Client: My target is a TetR/AcrR family transcriptional regulator from Nocardia: MSTPPVRRPTHRPAGVRAAGKLLKNVGDGGKSGAKSMAAGRSNPQVLSRDDVVRGAVRVIGRDGPHATMSAIAAEVGIAKPRLYRMFEDKSDLDRAVAEWLLDEIYRAVAPDLSLMMRPRRDTVHRFLAAGAEVILAHPNVFRFIAITQSVSTGESAARPLDIGRRMSADLADHCRTIFAAVGLDTSGIDHLARGVVGFVVSVIDLWLDSPGPFDPADTRAAVDRTTDSVCDLLDGFLRRKGVVSDPDRPIVETLAEISQMTRP
The starting minibinder is: GKEELSKEAEELMRKFLELVRLSPDDEEFDELVDELADKIDKLLEMIEELGPDKSFIALYIIKLVIQYIKMKEEEKEQ

In silico complex, binder last:
């Protein structure tokens, strides 16, 4: 009579295996499945919006932030009227280029799923360093976006960057879910997220006022300074929420402590 | 909908933080892993209905939970 040891069936539950499989499929399907079909052995006559955006990125990198629709059409090998059938106007293309840059930044941080298993300064630093690497690989793309965002042919100079709005909304959604899970008041998260992203974008814009090339030591110093400023904002926000914690502990451990103290 | 998905993701995170407070050697650890697996299954059904584009935070939390468990299982073997 020895049936008590059924611990093996609970050792690796099916849900955890299924979730791992789903996450692999979403990651592959979201970036490689659809794009592989579009970017595989593509017919030269089947040009996607993504193909035009990548051409625009090449033109901007080569020719500078004032790249024209004519130059972009030439780069991808199509007539200008065909380009306008794919993009409603230049502003539509400019937004697509901005979203391309944001997606590159997200892609650079995606492999580091351990971000919440680190102290918060390390997490902020890793995200900012990955973003800086992408932007410094494409400084003319960032300048292009900054120029188009400040010219108000239908867009006010008072509006922040469109990619900053998407990024701040995503950040706010993550923080809101986490704060709710630990019993913290979620008020002010949209304000903080928009402020942090806006601050980072402004500091990058200031950094890129220099024509380059950018010395790696100067880049590291700029990332460190920006990290400290973002952490100061986060620490102040957390203090106003009544959070007193050791910032050198992994984020998930800090969250577990907060959850205990706020008991539902 | 999306509101229900967000509430379930919040519940998964809350239960996960209970696991974070445990040692992998605690008897309750494996039991809590089973509870987390059940919540992940429920979330996956909801995500299948809504699509991954509307489920980003839920997917992120699921990934975090899985990675944490994997890391702790590897520590236990040493």
């Amino acid at each position: 009579m020895s049936t008590p040891p059924v611990r093996r069936p609970t050792h690796r539950p099916a849900g955890v295996r299924a979730a791992g499989k789903l996450l692999k499929n979403v990651g592959d399907g979201g970036k490689s499945g659809a794009k592989s079909m579009a970017a595989g052995r593509s017919n030269p006559q089947v040009l996607s919006r993504d193909d035009v955006v990548r051409g625009a990125v090449r033109v901007i990198g080569r020719d500078g932030p004032h790249a024209t629709m004519s130059a972009i059409a030439a780069e991808v090998g199509i007539a200008k009227p065909r380009l306008y059938r794919m993009f409603e106007d230049k502003s539509d293309l400019d937004r697509a280029v901005a979203e391309w840059l944001l997606d590159e930044i997200y892609r650079a941080v995606a492999p580091d799923l351990s971000l919440m298993m680190r102290p918060r300064r390390d997490t902020v630093h890793r995200f900012l360093a990955a973003g800086a690497e992408v932007i410094l690989a494409h400084p003319n793309v960032f300048r292009f976006i900054a120029i188009t965002q400040s010219v108000s042919t239908g867009e006010s100079a008072a509006r922040p960057l469109d990619i900053g709005r998407r990024m701040s909304a995503d950040l706010a959604d993550h923080c809101r879910t986490i704060f709710a899970a630990v019993g913290l008041d979620t008020s002010g998260i949209d304000h903080l997220a928009r402020g942090v992203v806006g601050f980072v974008v402004s500091v990058i814009d200031l950094w890129l006022d220099s024509p380059g090339p950018f010395d790696p030591a100067d880049t590291r110093a700029a990332v460190d300074r920006t990290t400290d400023s973002v952490c100061d904002l986060l620490d102040g926000f957390l203090r106003r929420k009544g959070v007193v914690s050791d910032p050198d502990r992994p984020i998930v451990e800090t969250l577990a402590e907060i959850s205990q103290m706020t008991r539902p | 909908g999306k509101e229900e998905l967000s509430k379930e993701a919040e519940e998964l995170m809350r239960k996960f933080l209970e696991l974070v407070r445990l040692s992998p050697d605690d008897e309750e650890f494996d039991e809590l892993v089973d509870e987390l697996a059940d919540k992940i299954d429920k979330l996956l059904e909801m995500i299948e209905e809504l699509g991954p584009d509307k489920s980003f935070i839920a997917l992120y939390i699921i990934k975090l939970v899985i990675q944490y468990i994997k890391m702790k299982e590897e520590e236990k073997e040493q």

Consultant: Every structure and binding outcome here is a prediction, with no experimental measurement behind it.

Client: Say whether glutamate in place of binder Gln67, which lies against target Leu113 and Met117 from helix 3, raises predicted binding.

Consultant: It doesn't; binding is flat. Glu67 keeps Leu113 but loses Met117, and the pose shifts. A new salt bridge from binder Asp30 to target Arg8 may offset lost contacts. The starting design remains the running best.

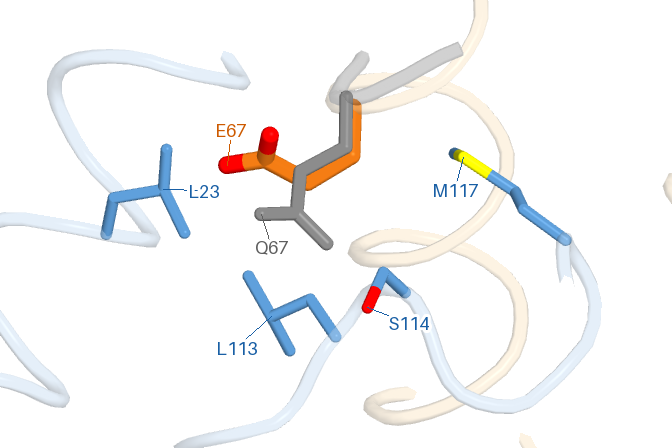
Glutamate in place of Gln67 near target Leu113 and Met117, with the old side chain gray, the new orange and target residues blue. These views use one predicted model apiece and draw its polar contacts as dashes; the text follows the consensus of the predictions, so the two can differ.

Client: Is predicted binding gained or reduced with tryptophan in place of neighboring Tyr68, which touches target Met117?

Consultant: Neither; it's about unchanged. The pose moves and Trp68 meets target Val252 instead, apparently trading one hydrophobic partner for another.

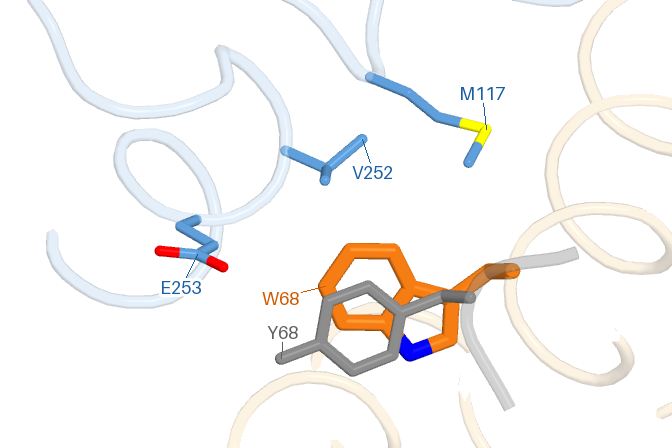
Tryptophan in place of Tyr68, with target Met117 and Val252.

Client: I'd welcome your opinion on whether serine in place of Asp34, which grazes target Pro13 from helix 2, pushes predicted affinity up or down.

Consultant: Neither direction, it seems. The binder shifts and Ser34 finds no lasting partner, so the aspartate probably contributes little.

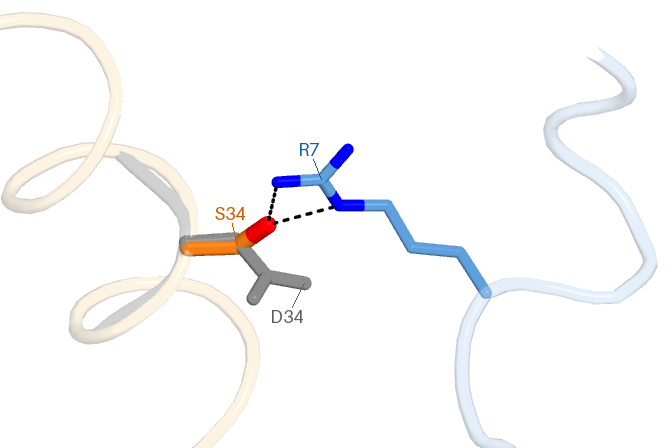
Serine in place of Asp34, with target Arg7 and the old binder overlaid on the new pose.

Client: Does tyrosine in place of Arg14, which brushes target Ala180 and Ala181 from helix 1, disrupt the modelled association?

Consultant: Yes, association is disrupted. Tyr14 only skims target Ala181, Ser259 and Pro264, and binder Glu10 loses Ala181. A rigid ring may fit this edge less well than flexible arginine, which stays.

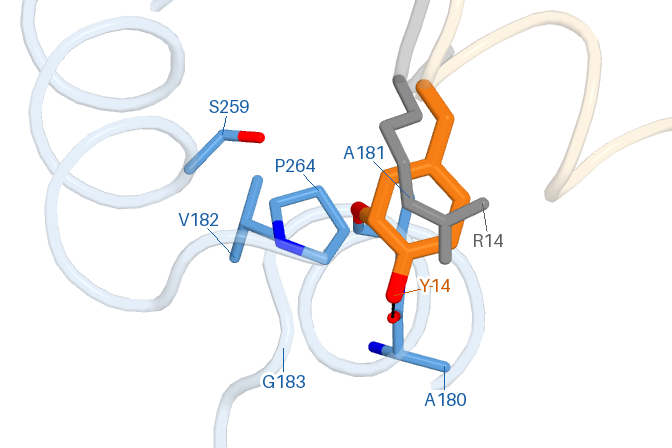
Tyrosine in place of Arg14, with target Ala180, Ala181, Ser259 and Pro264.

Client: Indicate whether valine in place of Ile62, in light contact with target Ala19 and Leu23 from helix 3, raises, lowers or preserves predicted binding.

Consultant: Preserves it. The shorter valine has no consistent target contact, while binder Ile66 picks up Leu23, perhaps compensating.

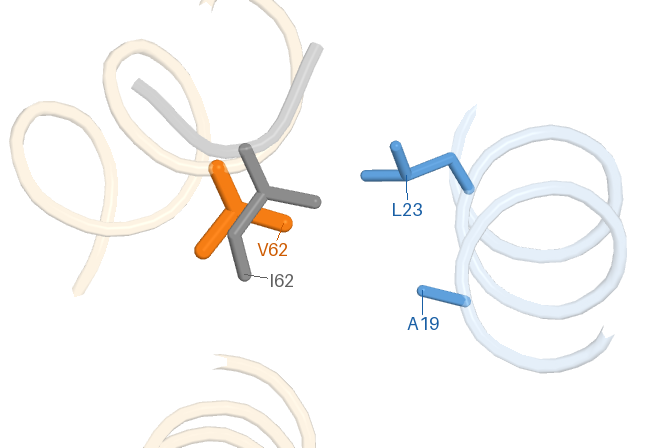
Valine in place of Ile62, with target Ala19 and Leu23.

Client: Say whether proline in place of Glu27 and glutamate in place of Ile66 raise predicted binding. Glu27, in helix 2, has no regular partner; Ile66 rests against target Val16 and Ala19.

Consultant: They don't; binding is flat. Pro27 stays out of the interface, and Glu66 meets target Leu22 in a shifted pose. This region seems able to rearrange around a charge.

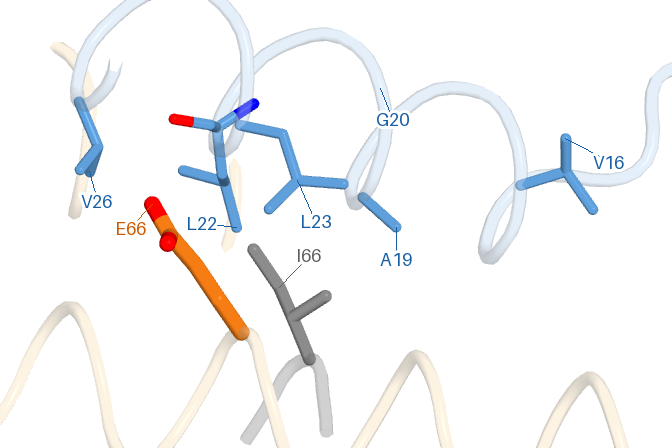
Glutamate in place of Ile66, with target Val16, Ala19 and Leu22.

Client: Is predicted binding gained or reduced with leucine in place of Phe16 and valine in place of Ala37? Phe16, in helix 1, grazes target Val252; Ala37, in helix 2, sits against target Pro13.

Consultant: Reduced. Leu16 still grazes Val252, but Val37 moves to target Gly15. As the pose shifts, some contacts form and others go, including binder Arg21's packing against target Ala256. Either mutation could be responsible, and both are dropped.

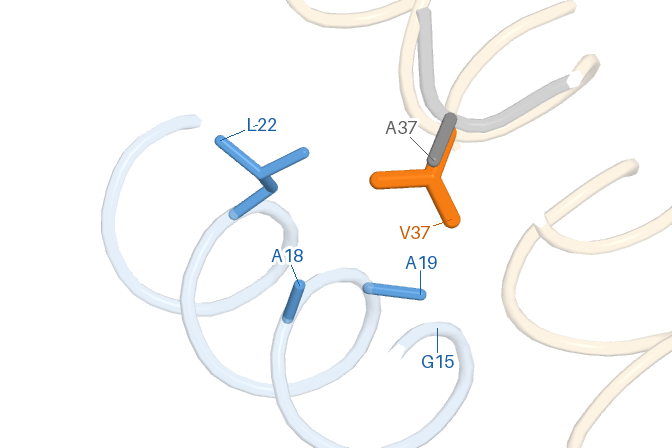
Valine in place of Ala37, with target Gly15 and the old binder overlaid on the new pose.

Client: Do serine in place of Ala37 and lysine in place of Asp41 push predicted affinity up or down? Ala37 contacts target Pro13, and Asp41, a turn along, brushes target Ala14 and Gly15.

Consultant: Neither direction, it seems. Ser37 skims target Pro13, Gly15 and Val16, while Lys41 has no steady partner. This part of helix 2 probably carries little of the interface.

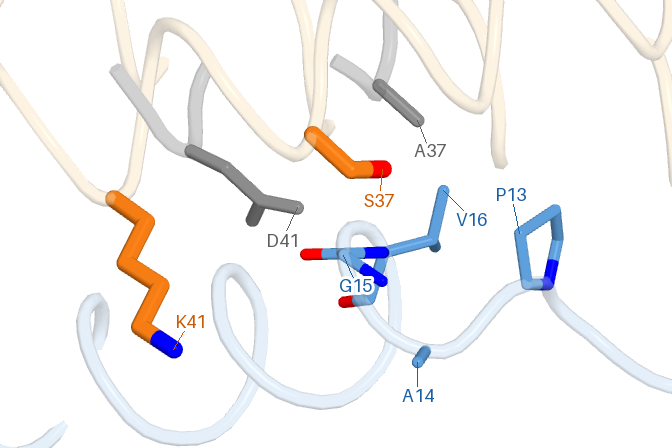
Serine in place of Ala37 and lysine in place of Asp41, with target Pro13 through Val16.

Client: Does isoleucine in place of Tyr60, which lies against target Met116 and His174 from helix 3, disrupt the modelled association?

Consultant: Yes, severely, so it is discarded. No reliable bound arrangement emerges. The broad ring likely spans the space between those residues in a way that a shorter, branched side chain cannot.

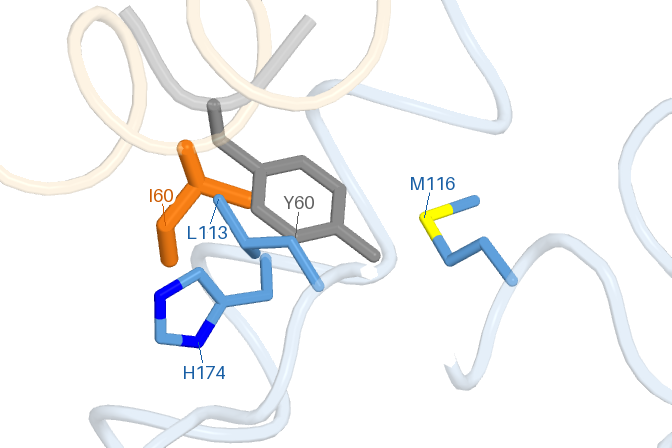
Isoleucine in place of Tyr60, with target Leu113, Met116 and His174.

Client: Indicate whether alanine in place of Val20 and isoleucine in place of Asp34 raise, lower or preserve predicted binding. Val20, in helix 1, nestles against target Val252, Glu253 and Ala256; Asp34 grazes target Pro13.

Consultant: They lower it sharply, leaving the binder's placement uncertain. Since serine is tolerated at 34, I suspect the loss of Val20's hydrophobic bulk, though this round cannot separate the two. Neither is kept.

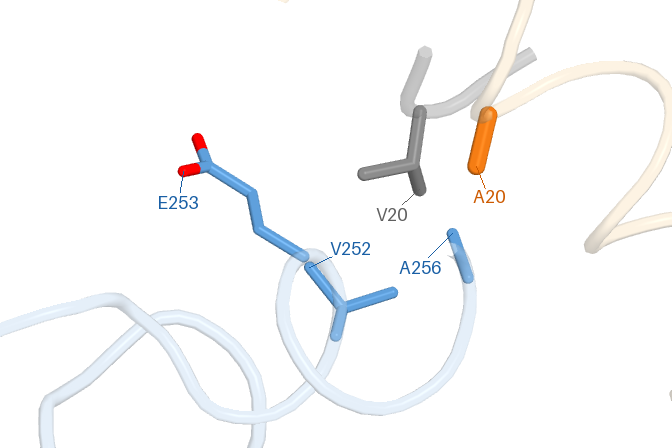
Alanine in place of Val20, with target Val252, Glu253 and Ala256.

Client: Say whether tyrosine in place of Ile57 and leucine in place of Lys63 raise predicted binding. On helix 3, Ile57 touches target His174 and Thr177, and Lys63 touches target Leu23 and Leu113.

Consultant: They don't; binding is flat. Tyr57 keeps only His174, Leu63 adds target Ala19, and binder Lys2 forms a salt bridge with target Asp173. Gains and losses may cancel.

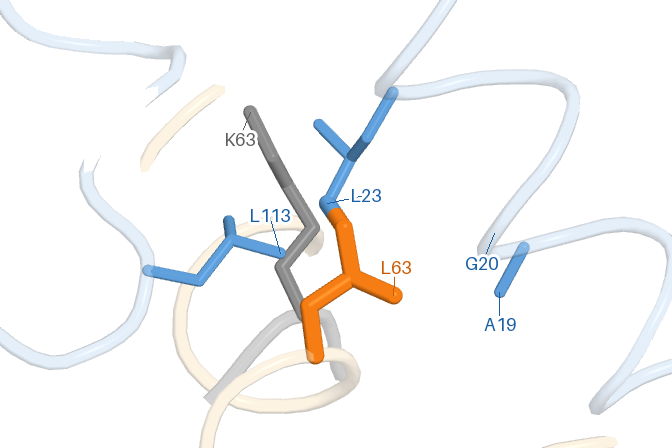
Leucine in place of Lys63, with target Ala19, Leu23 and Leu113.

Client: Is predicted binding gained or reduced with proline in place of Tyr68, beside target Met117?

Consultant: Greatly reduced, with no dependable model of the complex. Proline removes the ring and lacks the backbone hydrogen a helix needs, so it probably distorts helix 3, which tryptophan need not do. The starting design still leads.

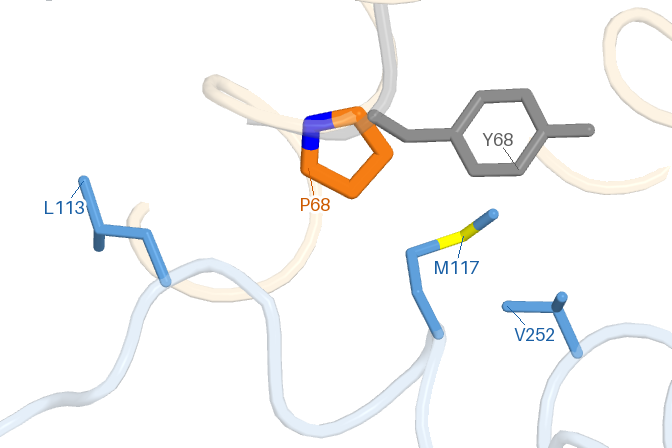
Proline in place of Tyr68, with target Leu113, Met117 and Val252.

Client: I'd welcome your opinion on whether threonine in place of Ile57, against target His174 and Thr177, pushes predicted affinity up or down.

Consultant: Up, and this becomes the running best. Thr57 retains both contacts and adds a hydrogen bond to His174. It is branched like isoleucine, and its hydroxyl likely suits these polar neighbors; tyrosine's, on a much longer side chain, makes no such bond.

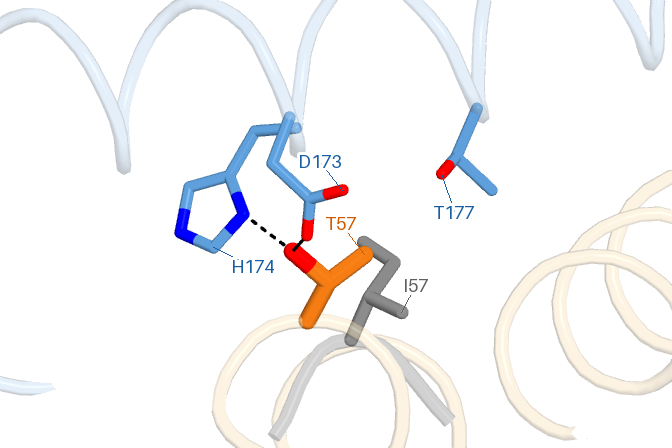
Threonine in place of Ile57, with target His174 and Thr177.

Client: With Thr57 kept, do serine in place of Asp53 and threonine in place of Leu64 disrupt the modelled association? Asp53, in a loop, brushes target Lys31; Leu64, in helix 3, contacts target Met116 and Val252.

Consultant: No, association is essentially unaffected, and neither is adopted. Ser53 hydrogen-bonds to target Asp103 and touches Tyr106; Thr64 bonds to target Leu113's backbone and keeps Met116. Lost packing, including against Val252, may offset those bonds.

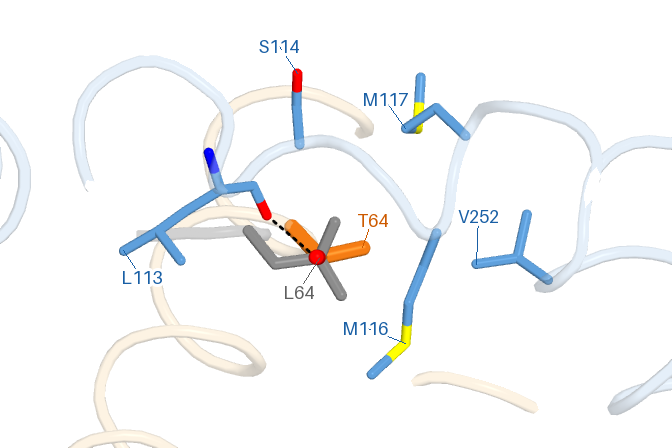
Threonine in place of Leu64, with target Leu113, Met116 and Val252.

Client: Indicate whether tryptophan in place of Phe56, on helix 3 and now against target Lys31, raises, lowers or preserves predicted binding.

Consultant: Preserves it, so the running best stands. Trp56 reaches target Tyr106, Ala110 and His174, but the larger ring brings no evident benefit.

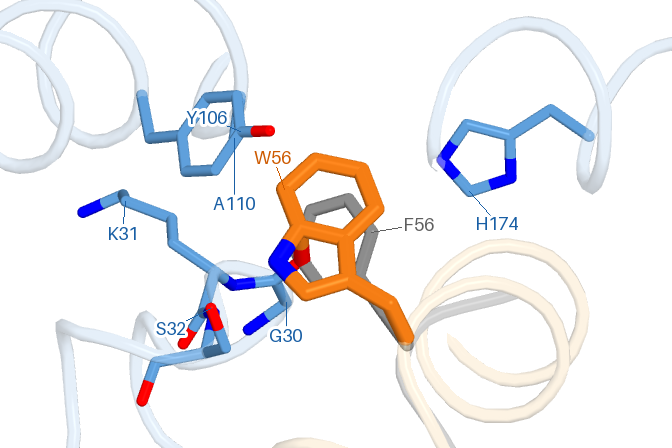
Tryptophan in place of Phe56, with target Lys31, Tyr106, Ala110 and His174.

Client: Say whether isoleucine in place of Glu10 and leucine in place of Phe56 raise predicted binding. Glu10, in helix 1, lies against target Ala180 and Ala181; Phe56 touches target Lys31.

Consultant: They do, and both are kept. Ile10 covers both alanines and adds target Thr177, while Leu56 merely grazes target Asp170. Binder Phe16 and Tyr60 also settle against target Val252 and His174, respectively. A hydrophobic side chain plausibly suits the alanines better than a charged one, but neither mutation is tested alone.

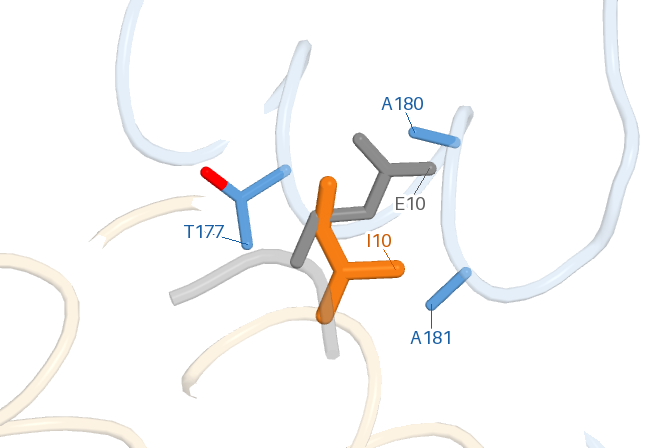
Isoleucine in place of Glu10, with target Thr177, Ala180 and Ala181.

Client: Which design is best overall?

Consultant: That one, with Ile10, Leu56 and Thr57. It is predicted to bind far better than the start, with a confidently modelled interface: GKEELSKEAIELMRKFLELVRLSPDDEEFDELVDELADKIDKLLEMIEELGPDKSLTALYIIKLVIQYIKMKEEEKEQ

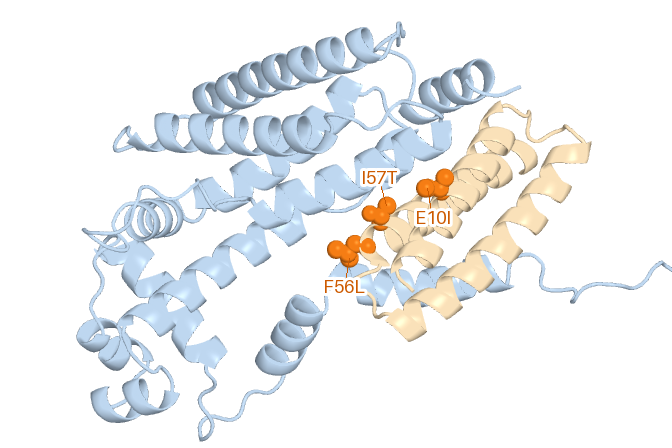
The final complex, with the target pale blue, the binder pale orange and the changed side chains as orange spheres.

Client: What does this target want from a binder?

Consultant: The predictions favor a largely hydrophobic face built from helices 1 and 3. On helix 1, Ile10 and Met13 cover the patch around target Ala181, while Phe16, Leu17 and Val20 meet the target helix from Val252 to Ala256. Arg14 and Arg21 hydrogen-bond to the target's backbone.

On helix 3, they favor a small hydroxyl-bearing residue at 57 for target His174, and aromatic rings at 60, between target Leu113 and His174, and at 68, near target Met117. Binder Leu64 and Met71 add hydrophobic contact. Lys63 pairs with target Asp112 and Gln67 bonds to target Ser114, although both positions tolerate changes in earlier rounds.

They disfavor isoleucine at 60, proline at 68 and tyrosine at 14. Shrinking Val20, or combining Leu16 with Val37, also looks risky, though that evidence comes only from paired mutations.